# Designing a minibinder against a HutD-family protein

The binder covers a surface made mostly of beta strands on a HutD-family protein from Peptoniphilus. This surface offers an exposed strand edge, several aromatic side chains and acidic loops nearby.

Target sequence: MKFIKKEEFKDSNWSAGVTTEVFIYPEGASVGEKNFDFRISTATCKDKESVYTPYTGFYRYITPIDNVMNIESDGNKFTLDPFEVLFFDGNHSTKSSGDVRDFNLIYKKGQEAKMFSLNINNFDFKADKRAVIFNYDSELKVQGKDFEKFSAIYLEEEKVKIEGKGRIIICEF

Starting binder, 83 residues: GSPIRVHIIIKENGIIFIVIELDYKKMTEEDKELAEKTIEAGREAVREDPNVPLILVPSDAAGEPLDPIKKGSKSELLTIDLT

Here is the predicted structure of the unmutated complex.
């Protein structure tokens, strides 16, 4: 397994806020070239309303992680409590409001992926293929070491035991 | 189809997804109230069992199954129409 620390994340700034890229696959892919199969990010927006860039050919999962988010995609309106996950087509007209940090998985159509959140209390997990586990702000340990806040773990066909009580986000792909 | 559908996806690893598919464009006011109650029931399930995550999915009127609802080779799928 690989620990991905906050210092390894890549920030992209401009217009309405900052996007922090937690993970991108395959290695060497970029969001600008849209040659990725899977991209995981967290972002804040300084504007009262965020209008999302369309990602034609991709699906998307989103969750707020610190406040309530109001989000509309293709005319369907949702109010999301923190860690509630919404799936939508990346090409749909999408906008949100709320002063929130969100967490995203964007992935290419034809691939299979799920993003979900769990409340855990000592948790055993096995990744069937690949997984990224994100810890926003919980006091957790893995292999006797701190699983740092605002960090991730990458797994390939392997198990992990996470010690402690808290909330995590899992992306399986 | 129904504007409110609940999909239960049971994974071999013990995680049970509750996927609530919602098409607000097709809902009556009664359907909107039922959708709110359905989402709250999903929230209750998440609070009761750490292995039961919730995913909300806007319905695609094009008739194709949305990707999170498709049964994988290592899962079982049950679909319930609420309307």
């Amino acid at each position: 397994m690989k620990f991905i620390k906050k210092e390894e994340f890549k920030d992209s700034n401009w217009s309405a806020g900052v996007t922090t890229e937690v993970f991108i696959y395959p290695e060497g892919a970029s969001v600008g070239e849209k040659n990725f199969d899977f991209r995981i990010s967290t972002a804040t927006c300084k504007d009262k309303e965020s209008v999302y860039t369309p990602y034609t050919g991709f699906y998307r999962y989103i969750t707020p992680i610190d406040n309530v988010m109001n989000i509309e995609s293709d005319g369907n309106k949702f109010t999301l409590d923190p860690f509630e996950v919404l799936f939508f087509d990346g090409n749909h007209s999408t906008k949100s409001s709320g002063d929130v940090r969100d967490f995203n998985l964007i992935y290419k159509k034809g691939q299979e992926a799920k993003m979900f959140s769990l409340n855990i209390n000592n948790f055993d997990f096995k990744a069937d293929k690949r997984a990224v586990i994100f810890n926003y702000d919980s006091e957790l340990k893995v292999q006797g070491k701190d699983f740092e806040k605002f960090s991730a773990i990458y797994l390939e066909e392997e198990k992990v035991k996470i010690e402690g009580k808290g909330r995590i986000i899992i992306c399986e792909f | 189809g129904s504007p409110i559908r609940v999909h239960i996806i049971i994974k071999e690893n013990g995680i049970i997804f509750i996927v609530i598919e919602l098409d607000y464009k097709k809902m009556t006011e009664e359907d909107k109230e039922l959708a709110e109650k359905t989402i709250e029931a999903g929230r209750e399930a998440v609070r009761e069992d750490p292995n039961v995550p919730l995913i909300l999915v806007p319905s695609d009127a094009a008739g194709e199954p949305l990707d999170p609802i498709k049964k994988g080779s290592k899962s079982e799928l049950l679909t319930i129409d609420l309307t």

All structures and outcomes here are computer predictions, not measurements. Each design is compared with the reference, the best design so far. Target residues are marked as such; all others belong to the binder.

## The acidic loop and the aromatic face

Problem: How do R43L in the first helix and D67L in the second fare together?

Solution: They are predicted to weaken binding greatly. Arg43 forms salt bridges with target Asp81 and Glu84, while Asp67 touches target Tyr59 and hydrogen-bonds to target Tyr107. Leucine cannot make such polar links. The binder docks differently, with Leu43 against target Phe116 and Leu67 lacking a lasting partner. The starting design remains the reference.

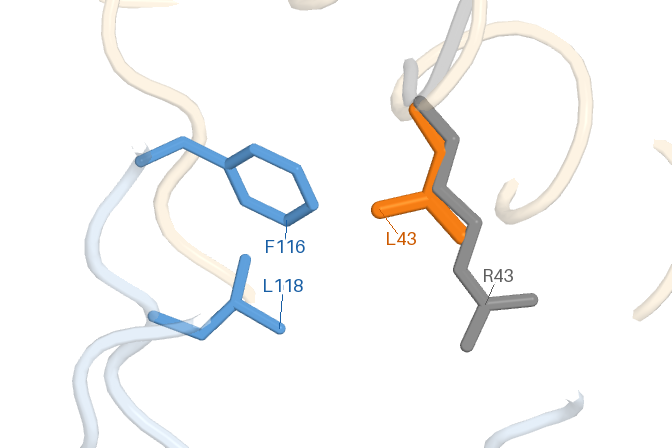
R43L near target Phe116 and Leu118, with the old binder laid onto the new pose, the old side chain gray, the new one orange and target residues blue. Dashes in these pictures mark polar contacts in a single prediction; some don't hold up in repeat predictions, and the text doesn't count them.

Problem: What follows from F17D in the second strand and V52Y in the third?

Solution: The design ranks far lower and is dropped. Phe17 rests on target Lys114 and Phe116, whereas Asp17 only pairs with the lysine's charge. Val52 grazes target Leu118, and Tyr52 finds no stable contact. Lost aromatic packing may be the cost, but the replacements are not tested separately.

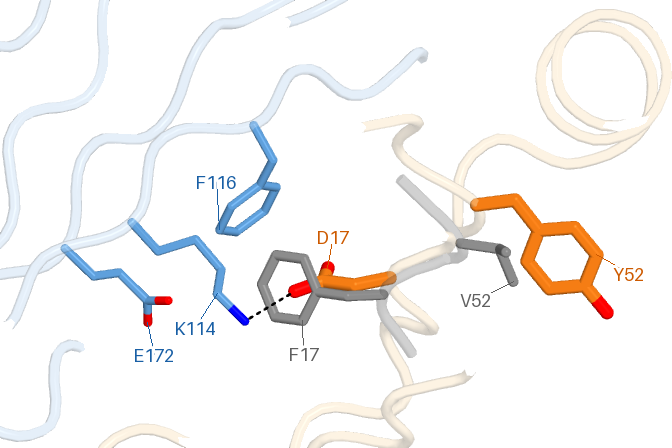
F17D and V52Y, shown with target Lys114, Phe116 and Glu172.

Problem: What does R43H do alone in the first helix?

Solution: It is predicted to be very damaging and is rejected. His43 merely brushes target Glu84, the salt bridges to target Asp81 and Glu84 vanish, and the binder shifts. Like leucine, histidine is shorter than arginine and carries little or no charge, suggesting that this acidic patch favors a long, positive side chain.

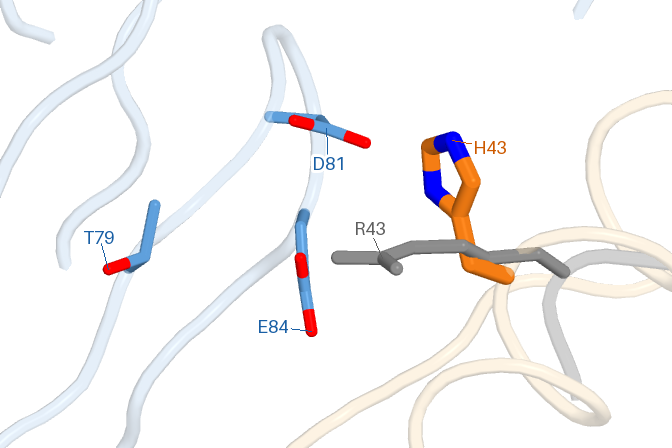
R43H beside target Thr79, Asp81 and Glu84.

## The strand edge and its flanks

Problem: How do P53R and L56I, both in the third strand, affect the design?

Solution: The pair is expected to hurt badly and is not kept. Arg53 still lies against target Phe116 and Leu118. Ile56 retains leucine's packing with target Phe78 and Leu86 and its backbone hydrogen bonds to target Val85 and Phe87. However, the binder moves, and Ile15 and Phe17 leave target Phe116, which may explain the decline.

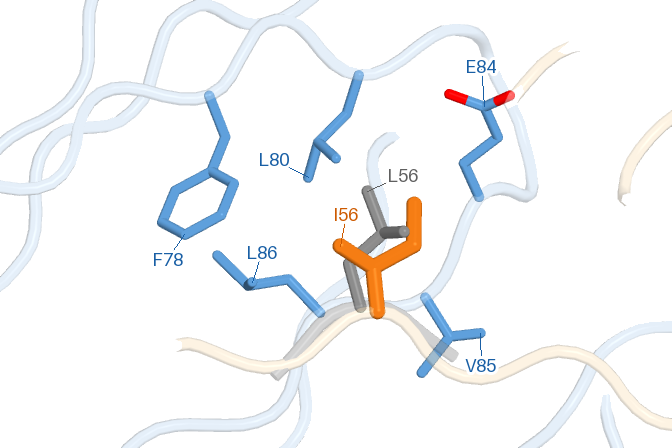
L56I among target Phe78, Leu80, Glu84, Val85 and Leu86.

Problem: What is the effect of L22M in the second strand?

Solution: It is predicted to be tolerated, without displacing the reference. Both side chains lean on target Phe78, whose ring seems to accept either nonpolar partner.

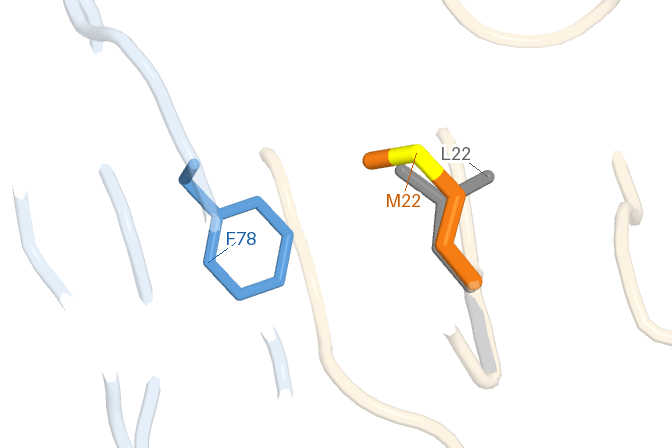
L22M next to target Phe78.

Problem: Where does a design with I55L in the third strand and L66Y in the second helix rank?

Solution: It ranks far lower, so the reference stands. Leu55 keeps target Tyr61 and adds target Val85; Tyr66 stays on target Phe87 and adds a hydrogen bond to target Lys114. Meanwhile the binder shifts, parting Asp67 from target Tyr107 and Pro68 from target Phe87. These contacts do not clearly explain so large a fall.

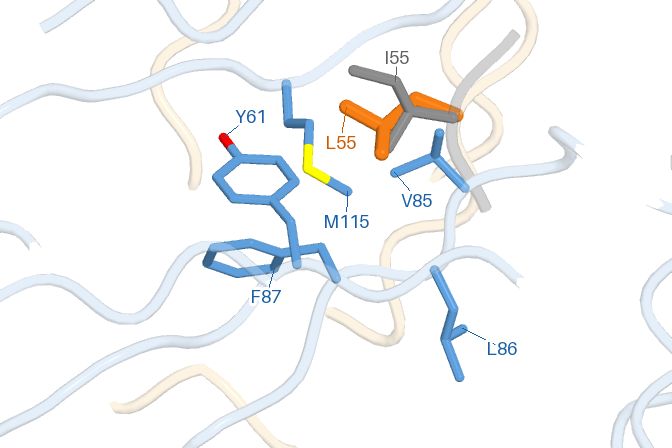
I55L with target Tyr61, Val85, Leu86, Phe87 and Met115.

Problem: What comes of P53A in the third strand with D60E in the second helix?

Solution: The pair is predicted to strengthen binding, and this design becomes the reference. Ala53 keeps proline's contact with target Phe116 but gives up target Leu118, which Ile15 now reaches. Asp60 has no regular partner, while Glu60 approaches the like charge of target Asp74, normally a liability.

New packing of Ala61 on target Phe87 and Glu64 on target Tyr59 may compensate, though neither replacement can be credited alone. The Asp67 and Pro68 contacts lost in the previous design disappear here too, so they seem dispensable.

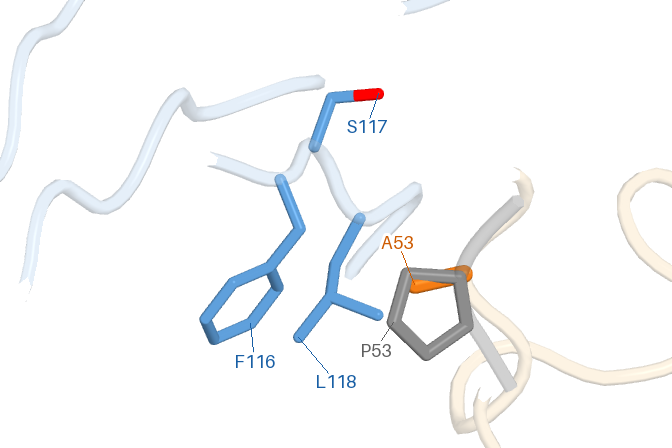
P53A near target Phe116, Ser117 and Leu118.

Problem: How does the third strand respond to V57T?

Solution: The design ranks about level, and valine stays. Threonine, similar in shape, preserves the packing on target Phe87 and hydrogen-bonds to that residue's backbone. Elsewhere Glu64 loses its hydrogen bond to target Tyr107, possibly offsetting the gain.

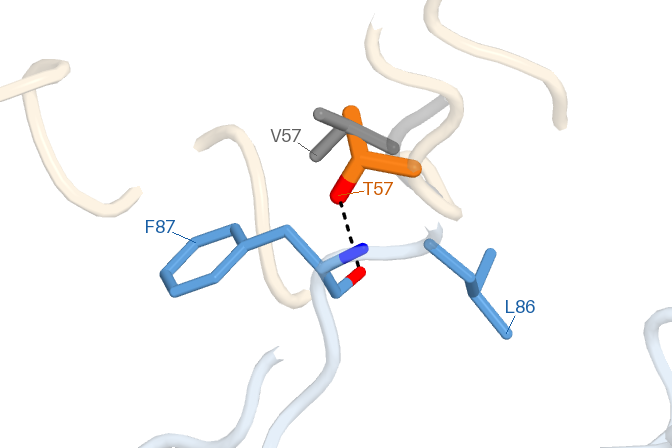
V57T beside target Leu86 and Phe87.

## The binder's loops and second helix

Problem: What does the loop replacement D23N do?

Solution: Predicted binding hardly changes, and the reference holds. Aspartate and asparagine both only skim target Asn76, so the charge here probably matters little.

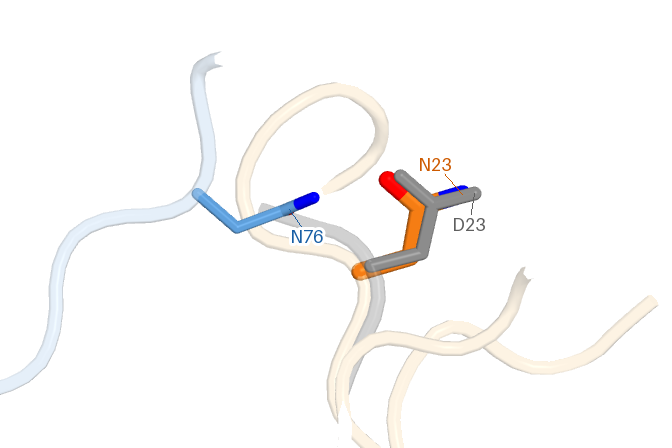
D23N near target Asn76.

Problem: How does K25H fare in the same loop?

Solution: It is expected to neither help nor hurt, and is not adopted. His25 keeps lysine's hydrogen bond to the backbone of target Asp74 but exchanges the salt bridge with that residue for contact with target Gly75. This charge pair appears replaceable.

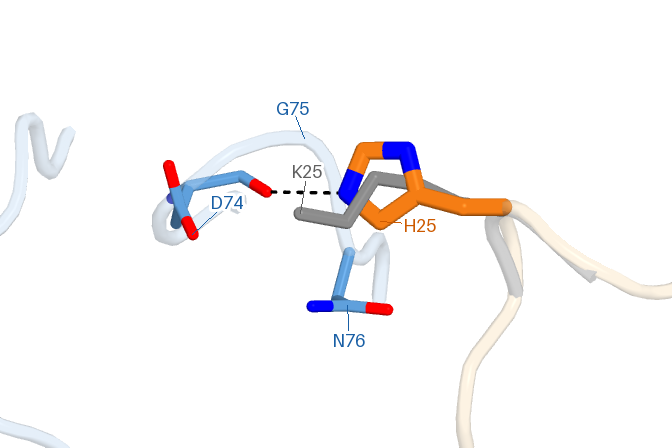
K25H with target Asp74, Gly75 and Asn76.

Problem: What happens with P65L in the second helix?

Solution: It is predicted to be advantageous and joins the reference. Leu65 sits against target Tyr61 and Phe87, as proline does. Elsewhere Lys25 meets target Gly75 and Glu60 hydrogen-bonds to target His92, while Glu64 loses target Tyr107 and Ile69 loses target Lys114. A larger nonpolar side chain may cover the rings better, or removing proline's backbone constraint may let the helix settle.

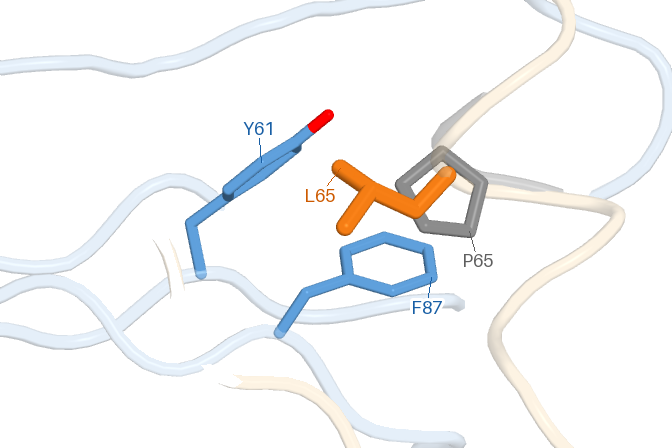
P65L beside target Tyr61 and Phe87.

Problem: Back in the loop, what is the effect of Y24T?

Solution: The ranking is essentially unchanged, so tyrosine remains. Tyr24 spreads over target Asn76, Lys77 and Phe78. Thr24 surrenders that packing, keeps its backbone hydrogen bond to target Asn76 and adds a bond to the backbone of target Lys77. This and new packing elsewhere, including Leu56 on target Leu80, may make up for the ring.

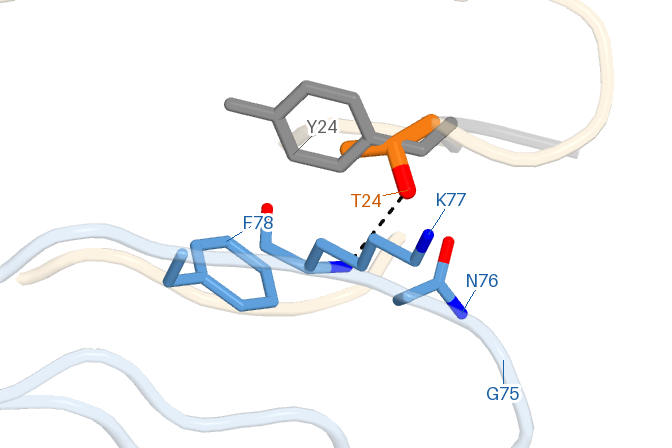
Y24T with target Gly75, Asn76, Lys77 and Phe78.

Problem: How does L65W in the second helix compare with the reference?

Solution: It is predicted to be tolerated but no better, and leucine is retained. Trp65 still covers target Tyr61 and Phe87, also touches target Lys114, and hydrogen-bonds to the tyrosine and lysine. Pro68, however, loses its contacts with target Ala113 and Lys114. The site apparently accommodates either large hydrophobic residue.

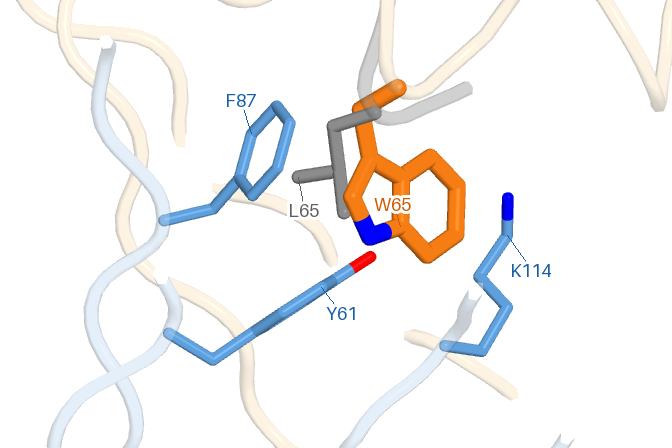
L65W among target Tyr61, Phe87 and Lys114.

Problem: What does K71N do in the loop after that helix?

Solution: Its predicted effect is neutral, leaving the reference as it is. Lys71 lies against target Glu112 and forms a salt bridge with it; Asn71 offers a hydrogen bond instead. An uncharged polar partner seems sufficient.

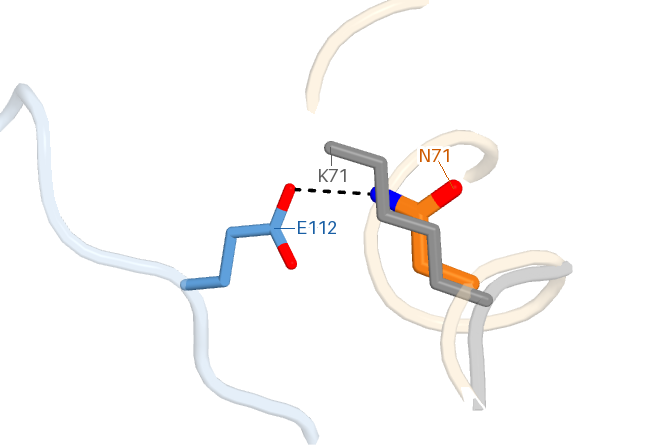
K71N next to target Glu112.

## The sheet face and its rim

Problem: What follows from I55R in the third strand?

Solution: It is expected to hurt and is discarded. Arg55 touches target Val85 as isoleucine does, but Tyr24 leaves target Phe78, Lys25 leaves target Gly75 and Pro68 leaves target Ala113. A long, charged side chain may fit this largely nonpolar spot poorly. The earlier leucine design also ranks lower, so shape could matter too, although that design carries another replacement.

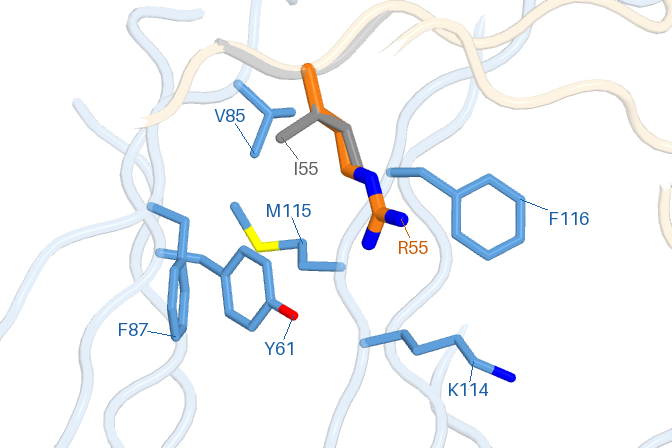
I55R with target Tyr61, Val85, Phe87, Lys114, Met115 and Phe116.

Problem: How do A61I and P68M fare together in the second helix?

Solution: The design ranks alongside the reference and does not replace it. Ile61 extends alanine's contact with target Phe87 to target Phe88 and Asp89. Met68 rests on target Glu112, giving up proline's packing on target Ala113 and backbone hydrogen bond to target Lys114. Gains and losses may cancel.

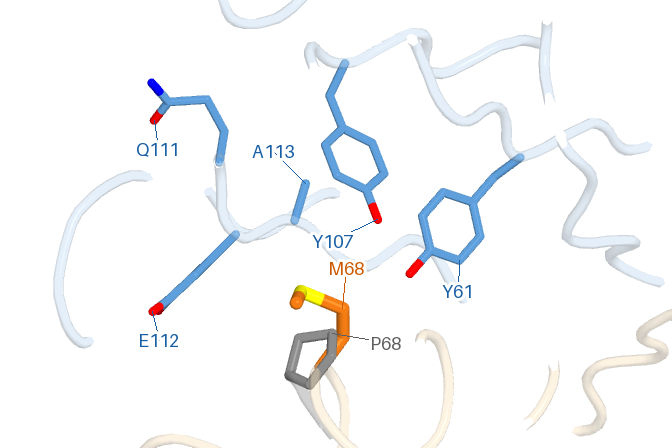
P68M with target Tyr61, Tyr107, Gln111, Glu112 and Ala113.

## The whole interface

The best design carries P53A, D60E and P65L. It ranks far higher than the start, and its interface is predicted with confidence.

Final binder: GSPIRVHIIIKENGIIFIVIELDYKKMTEEDKELAEKTIEAGREAVREDPNVALILVPSEAAGELLDPIKKGSKSELLTIDLT

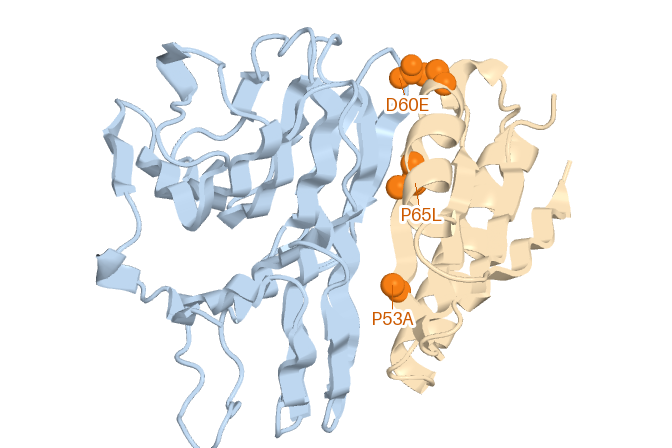
The final complex, with the target pale blue, the binder pale orange and the side chains changed from the start as orange spheres.

The predictions favor a binder whose backbone at position 56 pairs with target Val85 and Phe87, surrounded by nonpolar packing. Ile15, Phe17 and Ala53 cover target Phe116; Leu22, Leu56 and Pro58 cover target Phe78; and Ile55 meets target Val85. The clearest preferences are arginine at 43, facing target Asp81 and Glu84, and leucine or tryptophan rather than proline at 65, against target Tyr61 and Phe87. Loop positions 23 to 25 and 71 accept the polar alternatives tried.

The predictions argue against removing Arg43 or placing arginine at 55. Less certainly, because they appear only in paired replacements, they also disfavor aspartate at 17 and arginine at 53. Extra contacts alone promise little, especially when they come with a shift in how the binder sits.